The target was a putative pre-16S rRNA nuclease from a bacterium.

Target sequence: MSILSIDFGERRIGLAVSDPFETMALPLPPLERTNRVEDARRIAQTARDRGIRELVMGLPLTLQGERGPAAQKTEAFAELLRAALPEGEIHFVDERMTTAQASKVLIAADLSRKRRKQVIDGMAAALILDTYLARRKRP

Starting minibinder sequence: MREEEIIRRLLKLFRKALEEAEKGTISFDDTWEIISDWYFAFYGKKFDEDNPESVIEFLKELIEILEELLEALEKQ

Backbone model:
């Protein structure tokens, strides 16, 4: 059964999906944000189209582990996702446990094209998902 | 690095998909569903499944982007 990861951002939402055996994370094209209710509905439809019931979101905590504005927006969006996909389970990955955000900043400083930025956003979601998959393998 | 490992796995998958498209032996498995989603994101339309050549140029561009990302990460 595949898992969908969501990297909620200000301009785009990064997406990734696992293979059916949950062994690797594969980046999907990001979703360009419009409004949060519609964005949640579109992500819910993506999950339904793929038969996905397990969702993972990156939680951008501060370095001190506090829920800053970015984390609060992510949690608010998760509530919209729960409403749009009541059959789905949403799990969080602490983004301090990944390099996804640092990699996006470093790579984005060198890129100028929309298509490269889309790949970067998909890669960030894939790193979140890869971290979640590694955590699940622990006894 | 974990990022580099993910990119290398993707390159392996997409290079295999490119070979399938060039030989006309596309399997249309789960990997191809993801490729179709990326094609739609790049071009705003679905690729023509009856003409696999329509996807070859896209795959070459996607592979090039991933190779550039991998090179940039390796220099850091």
């Amino acid at each position: 059964m595949s898992i969908l990861s969501i990297d909620f951002g200000e301009r785009r939402i990064g997406l990734a999906v696992s293979d059916p055996f949950e062994t690797m994370a594969l980046p999907l094209p990001p979703l360009e944000r419009t409004n949060r209710v519609e964005d949640a509905r579109r992500i819910a439809q993506t999950a339904r189209d793929r038969g996905i019931r397990e969702l993972v979101m990156g939680l951008p905590l501060t370095l001190q582990g506090e829920r800053g504005p970015a984390a609060q927006k992510t949690e608010a969006f998760a509530e919209l996702l729960r409403a749009a996909l009541p059959e789905g389970e949403i799990h969080f990955v602490d983004e301090r446990m990944t390099t996804a955000q640092a990699s996006k900043v470093l790579i984005a400083a060198d890129l100028s094209r929309k298509r490269r930025k889309q790949v970067i956003d998909g890669m960030a979601a894939a790193l979140i998902l890869d971290t979640y998959l590694a955590r699940r393998k622990r006894p | 690095m974990r990022e580099e490992e993910i990119i290398r796995r993707l390159l392996k998958l997409f290079r295999k998909a490119l070979e399938e498209a060039e030989k006309g032996t596309i399997s249309f498995d789960d990997t191809w569903e993801i490729i179709s989603d990326w094609y739609f994101a790049f071009y705003g339309k679905k690729f023509d499944e009856d003409n696999p050549e329509s996807v070859i140029e896209f795959l070459k561009e996607l592979i090039e982007i991933l190779e550039e990302l991998l090179e940039a990460l390796e220099k850091q």

Every structure and binding outcome described here was computed, and none was measured in an experiment.

## Round 1: I6R, I7L and E61K

After I6R, I7L and E61K, the modelled interface was plausibly far less stable, and the starting design remained the baseline. The variant could not be placed on the target with confidence. In the baseline's first helix, I6 lay against target M123, A126, L127 and D130, and I7 against M123. In the third helix, E61 formed a salt bridge with target R115. Arginine at position 6 would bring charge into a largely nonpolar patch, and lysine at 61 would face a like charge. Either could have been costly, but the three mutations could not be judged separately.

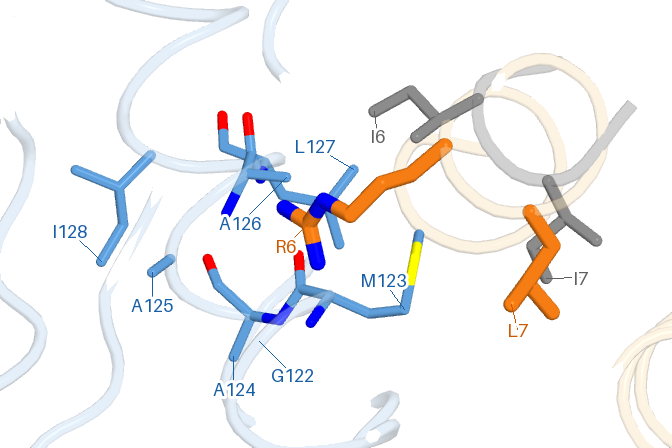
I6R and I7L laid onto the earlier pose near target M123, A126 and L127, with old side chains in gray, new ones in orange and target residues in blue. Only one of the repeated predictions is pictured each time, with dashes for its possible hydrogen bonds; the discussion ignores those that don't recur across predictions.

## Round 2: E3K

Engagement of the target by the E3K variant was predicted to stay about the same, so the baseline stood. Binder E3, near the start of the first helix, had hydrogen-bonded to target T99 and S103 and rested against L127. Lysine kept only the L127 contact, while binder L10 and L13 picked up target M123 and M24, respectively. The hydrogen bonds appeared dispensable, or else the new packing offset their loss.

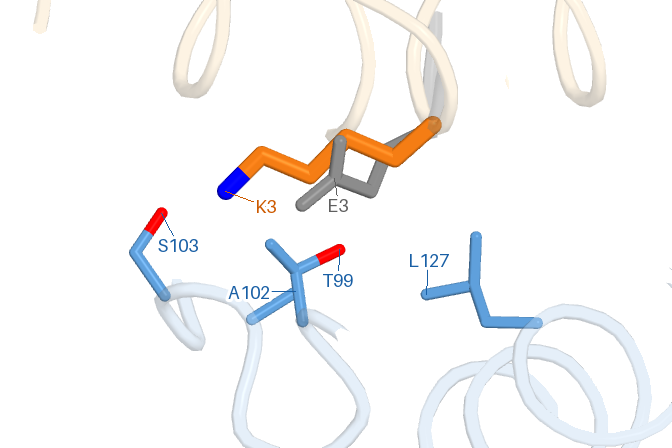
E3K beside target T99, S103 and L127.

## Round 3: R2I and E61K

The variant carrying R2I and E61K showed a large predicted loss in affinity and was dropped. It had no reliable bound structure from which to read new contacts. Both mutations removed a partner from a salt bridge: binder R2 had paired with target D130, and binder E61 with target R115. Since E61K also featured in round 1, repulsion from R115 was a reasonable suspicion, though an unproven one.

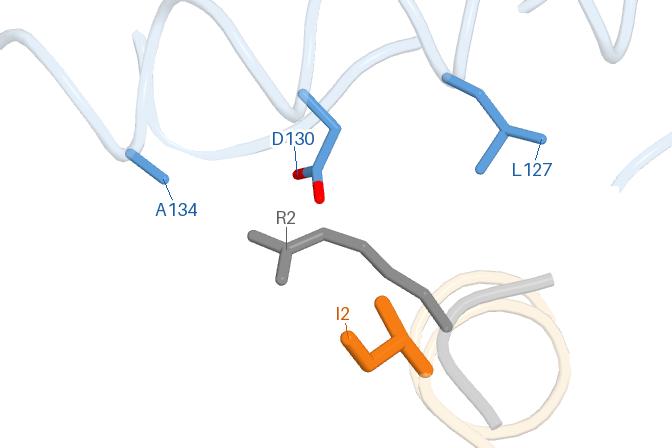
R2I near target L127, D130 and A134.

## Round 4: E33F

E33F was flagged for a possible affinity gain and became the baseline. Binder E33, in the second helix, had only grazed target R50, and the phenylalanine made no consistent contact with the target in this model. The contacts therefore did not explain the improvement.

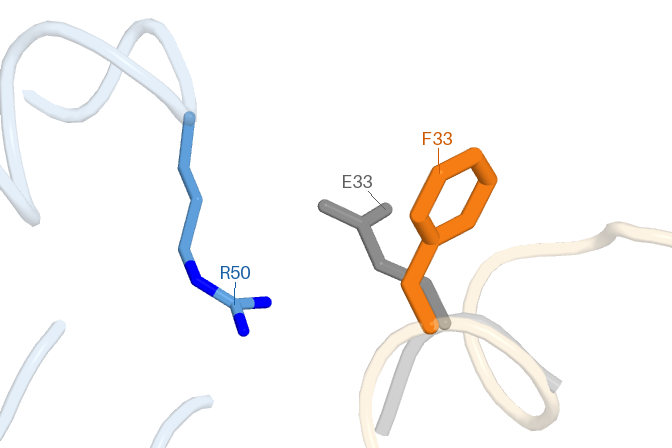
E33F near target R50.

## Round 5: E3P

With E3P, predicted binding was essentially level with the baseline, which was retained. Binder E3 had touched target L127, and proline touched both L127 and T99. The neighboring contacts rearranged: binder R2 lost its salt bridge with target D130, and the backbone of binder M1 hydrogen-bonded to D130 instead. Proline is usually easiest to accommodate in the first turn of a helix, which may be why it was tolerated.

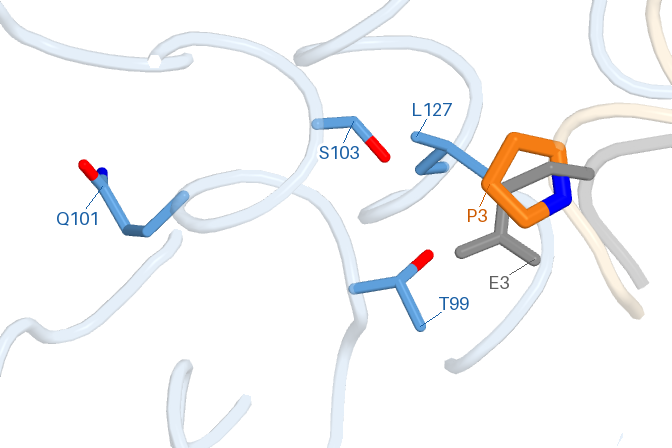
E3P among target T99, Q101, S103 and L127.

## Round 6: R2N

The model suggested that R2N left affinity roughly where it was, and the mutation was not kept. The short, neutral asparagine gave up binder R2's packing and salt bridge with target D130 and only brushed target L127. That charge pair evidently added little, which shifted more suspicion for round 3 onto E61K without clearing isoleucine at position 2.

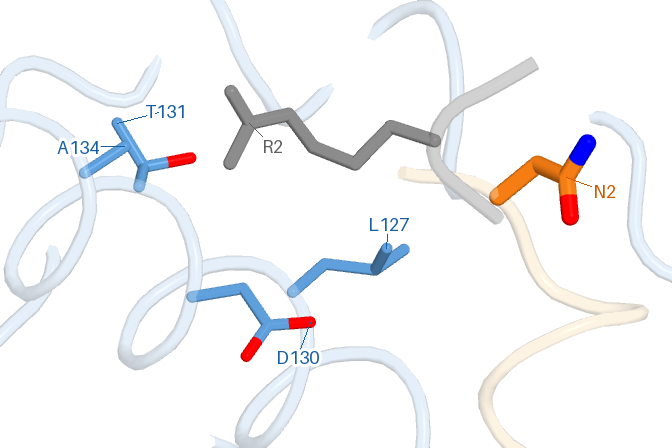
R2N near target L127, D130 and T131.

## Round 7: I65D

The modelled interface after I65D was plausibly more stable, and this variant became the baseline. Binder I65, in the third helix, had lain against target R115, R116 and V119. Aspartate gave up that packing, moved against target R113 and formed salt bridges with R113 and R115. This arginine-rich stretch of the target seemed better served by a negative charge than by a hydrocarbon. In the first helix, binder I6 gained target P27 and A126, while binder R2 and I6 lost touch with target D130.

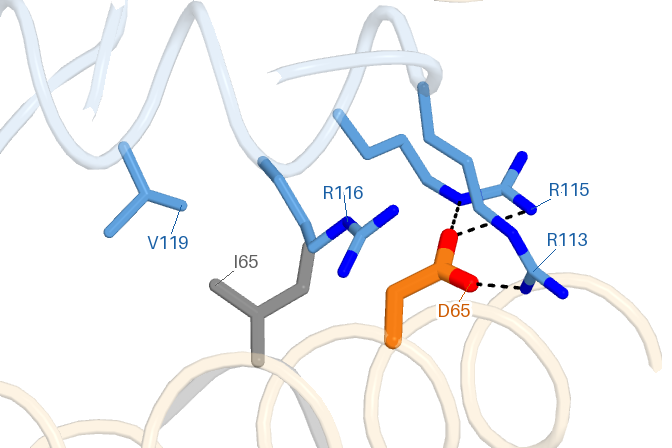
I65D among target R113, R115, R116 and V119.

## Round 8: D30F, D37E and W38Y

Predicted engagement of the target intensified with D30F, D37E and W38Y, and all three of these second-helix mutations were carried forward. Binder D30 had touched only target P20, whereas phenylalanine spread across V17, S18, D19, P20 and L26. Binder E37 lost the aspartate's salt bridge with target R50 but added L28 to its contact with P29.

Binder Y38 preserved what tryptophan had done, hydrogen-bonding to the backbone of target P27 and nestling against P27, L28, P29, Q118 and V119. Binder I34 lost target V17 and L28, and binder L13 gained target L26. The wider coverage by F30 was the most conspicuous change, although no mutation could take sole credit.

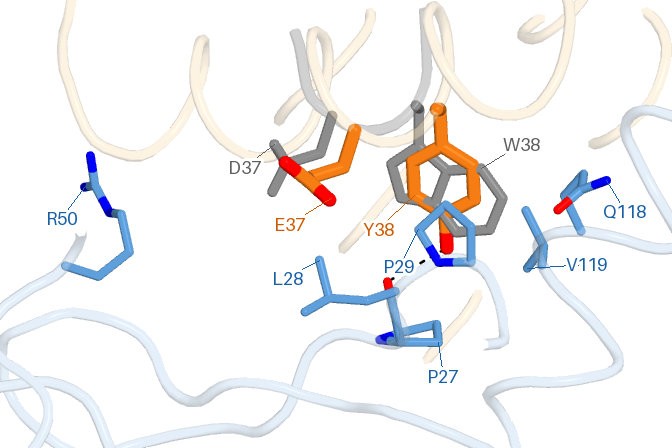
W38Y and D37E beside target P27, L28, P29, R50, Q118 and V119.

## Round 9: L66F

The L66F variant suffered a large predicted loss in affinity and was set aside. Leucine and phenylalanine at this third-helix position both touched target V119, but the binder shifted on the target. Binder I6 lost target P27, binder L10 lost V119, and binder R9 moved its hydrogen bond from the backbone of target A25 to that of T23. A restored salt bridge between binder R2 and target D130 did not compensate. The ring was probably too bulky for the space and disturbed the fit of the first helix.

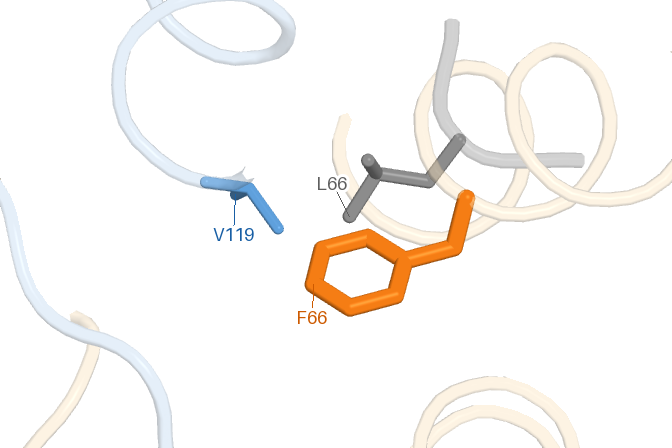
L66F next to target V119.

## Round 10: A41Y

A41Y was flagged as likely to make little difference to affinity, and the baseline stayed. Binder A41, in the second helix, had touched only target P29. Tyrosine also reached target P30 and Q118 and hydrogen-bonded to target E32. There was room for a large side chain, but the extra contacts brought no clear predicted benefit, perhaps because they lay at the rim of the interface.

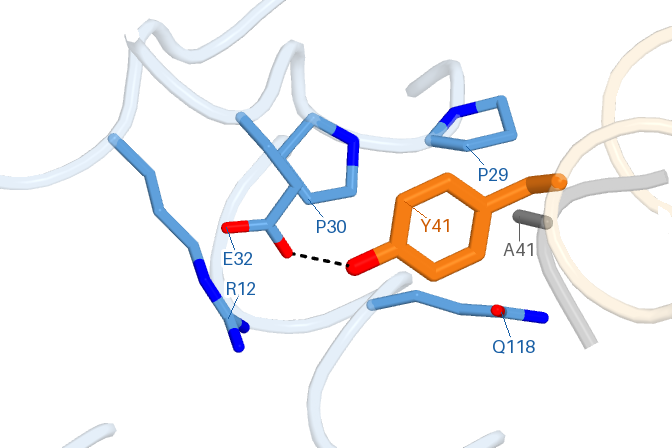
A41Y near target P29, P30, E32 and Q118.

## Round 11: F30L, F42D and E68M

With F30L, F42D and E68M, predicted binding deteriorated sharply, and none was kept. Binder L30 retained only target D19 from the broad patch that phenylalanine had covered. Binder D42 exchanged packing against target K114 and R115 for a salt bridge with R115. In the third helix, M68 lost the glutamate's salt bridge with target R116 and made only glancing contact with L111 and R116. Any of these losses could have mattered, and adding an acid near the target's basic stretch did not rescue the combination.

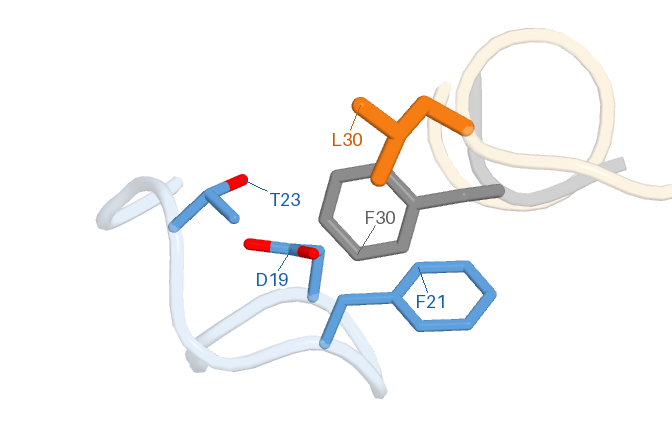
F30L near target D19, F21 and T23, with the old binder laid onto the new pose.

## Round 12: R9N and L69I

The model suggested that R9N and L69I together raised affinity, and the pair entered the baseline. Binder R9 had packed against target M24 and L26, hydrogen-bonded to the A25 backbone and formed a salt bridge with D130. Asparagine kept only M24. Binder R2 then paired with target D130 and hydrogen-bonded to T131 and the L127 backbone.

In the third helix, L69 had touched only target I120, whereas isoleucine also reached R116 and V119, although binder L10 lost V119. The gain may have come from a better fit of the branched side chain, from the rearrangement around target D130, or from both.

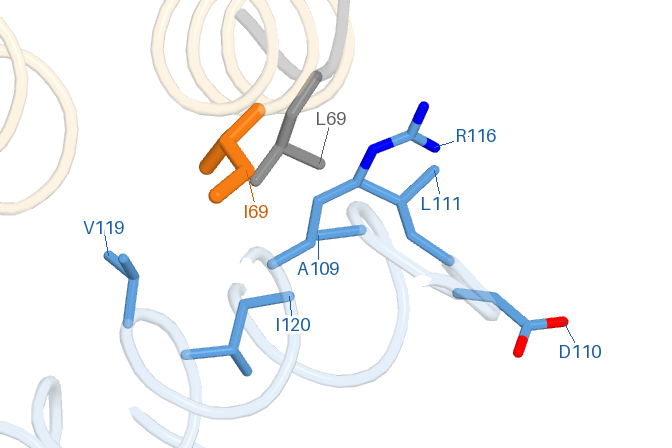
L69I among target R116, V119 and I120.

## Round 13: E3P, I7E and E61K

After E3P, I7E and E61K, the modelled interface was plausibly much less stable, leaving the baseline in place. Binder P3 added target Q101 and V105 to the M123 and L127 contacts of glutamate, while binder R2 lost its hold on target L127 and D130. Binder E7 still touched target M123, but now set a charge against that nonpolar side chain. Binder K61 stayed against target R115 without the salt bridge. Since E3P alone had been tolerated earlier, I7E and E61K were the likelier causes.

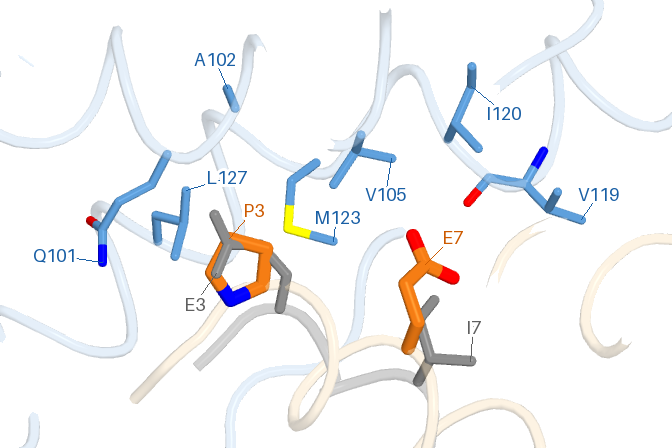
E3P and I7E near target Q101, V105, M123 and L127.

## Round 14: I34V, E37D and F42I

Predicted engagement of the target held about steady with I34V, E37D and F42I, so the baseline was unchanged. Binder I34 had reached target V17, L26 and L28, and the smaller valine kept only L28. Binder D37 traded target L28 for a salt bridge with R50. Binder I42 preserved the packing against target K114 and R115 and added a backbone hydrogen bond to K114. Binder F33 also lost target V17 and R50. The new polar contacts may have balanced the thinner packing.

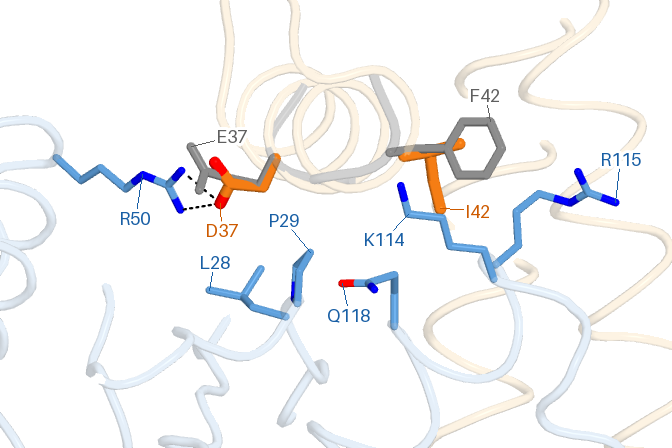
F42I and E37D near target L28, P29, R50, K114 and R115.

## Round 15: F33E, Y38W and D65I

The variant with F33E, Y38W and D65I, all returns to starting residues, showed a predicted loss in affinity and was not adopted. In this baseline, binder F33 lay against target V17, L28 and R50, and glutamate replaced that packing with a salt bridge to R50. Binder W38 matched tyrosine's contacts. Binder I65 touched only target R115, forfeiting the aspartate's salt bridges with R113, R115 and R116. The result agreed with the individual gains from E33F and I65D, without showing how much each reversal cost.

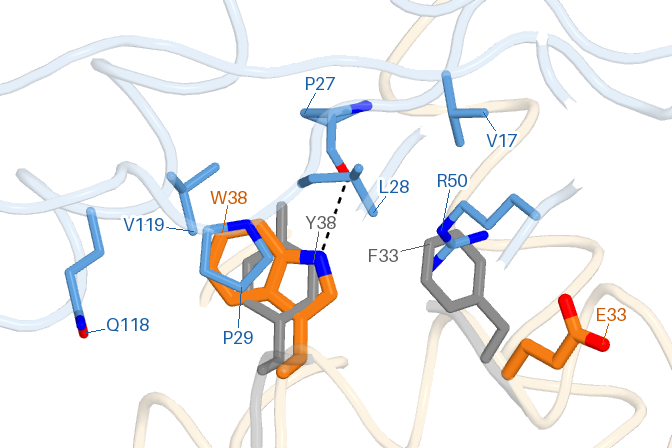
Y38W and F33E near target V17, P27, L28, P29 and R50.

## Round 16: R2A, E3P and L62M

R2A, E3P and L62M were flagged as probably neutral for affinity and were not carried forward. Alanine removed binder R2's interactions with target L127, D130 and T131, leaving a faint contact with Q101. Position 3 moved from target M123 and L127 to Q101 and V105, and binder E4 gained a salt bridge with target K104. Binder M62 touched target R115, as leucine had. The tip of the first helix again seemed able to rearrange at little cost.

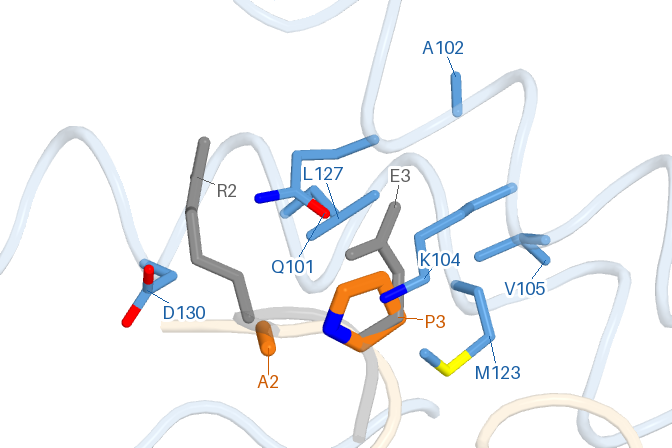
E3P and R2A near target Q101, V105, L127 and D130.

## Round 17: E37D

With E37D alone, predicted binding was about equal to that of the baseline, which stood. The shorter acid kept target P29, let go of L28 and formed a salt bridge with R50, while binder F58 and L62 lost target R115. Either acid seemed to suit position 37, hinting that D37E had not driven the gain in round 8.

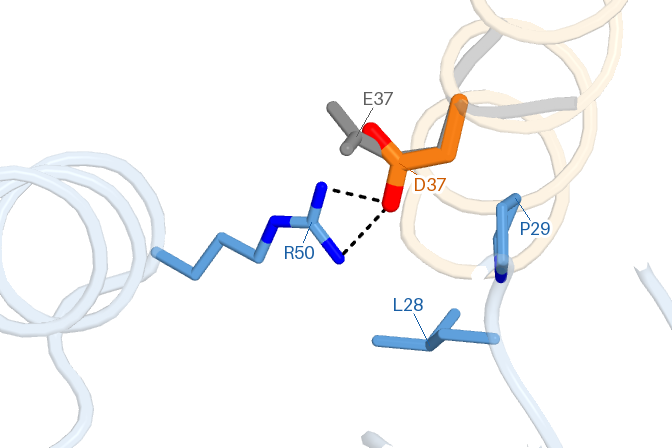
E37D beside target L28, P29 and R50.

## Round 18: F42I

The model suggested that F42I left affinity much as it was, and phenylalanine was retained. Both side chains at binder position 42 packed against target K114 and R115. Those basic residues have long hydrocarbon stems, and a nonpolar partner apparently did not need an aromatic ring to rest against them.

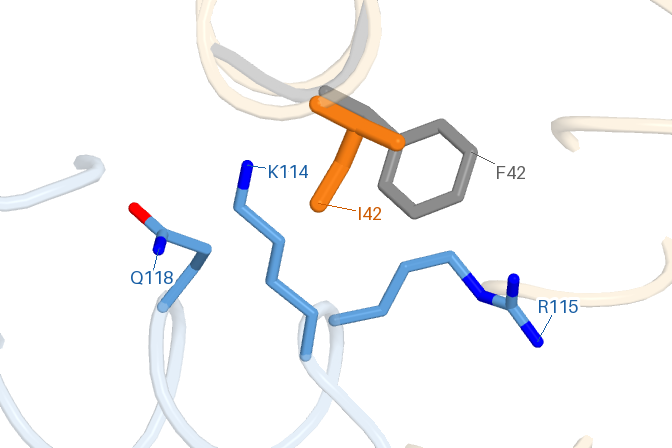
F42I beside target K114, R115 and Q118.

## Round 19: L62M

The modelled interface after L62M was plausibly as stable as before, and the baseline was kept. Methionine at this third-helix position touched target R115 just as leucine had. Binder L10 gained target V119, while binder I34 lost target V17 and L28 and binder E37 lost P29. The two similarly sized nonpolar residues looked interchangeable here.

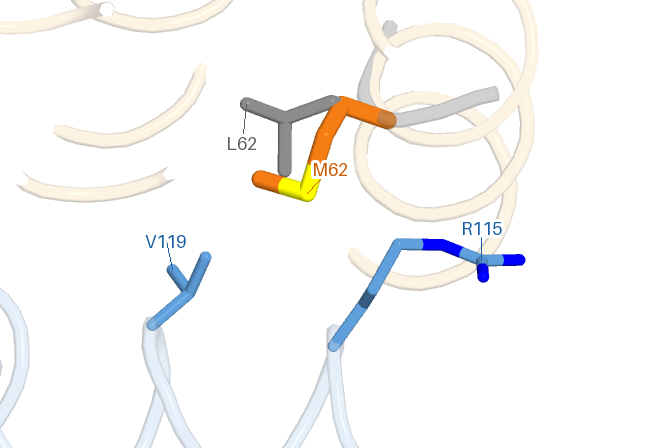
L62M near target R115 and V119.

## The final design

The best design was the baseline reached in round 12, carrying R9N, D30F, E33F, D37E, W38Y, I65D and L69I. It was predicted to bind far better than the starting design, with a confidently modelled interface.

Final minibinder sequence: MREEEIIRNLLKLFRKALEEAEKGTISFDFTWFIISEYYFAFYGKKFDEDNPESVIEFLKELIEDLEEILEALEKQ

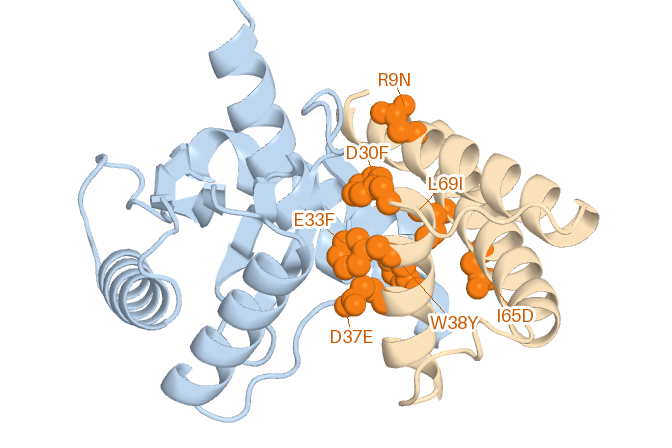
The whole final complex, with the target in pale blue, the binder in pale orange and side chains that differ from the start as orange spheres.

## What this target wants

The predictions favored acidic residues facing target R113, R115 and R116. Aspartate at binder position 65 had the most direct support, with E61 and E68 completing the charge pairing. Next to them, binder L66 and I69 supplied compact nonpolar packing against target V119, with I69 also reaching I120.

Along the target surface from V17 to P29, the predictions favored aromatic and aliphatic cover from binder F30, F33, I34 and Y38. Of these, only F33 improved the design on its own, and tryptophan made the same contacts as tyrosine at 38. The best design also kept binder I6, I7, L10 and L13 nonpolar against the patch formed by target M24, L26, P27, M123, A126 and L127. Binder positions 2, 3, 37, 41, 42 and 62 each tolerated a single substitution without predicted gain, so extra contacts were not enough by themselves.

The clearest thing to avoid was added bulk at binder position 66, where phenylalanine alone caused a large predicted loss. Every variant with lysine at 61 also fared far worse, though that mutation was never tested alone. Charges at 6 or 7, and the combination of F30L, F42D and E68M, were disfavored with the same caveat that no single mutation could be blamed.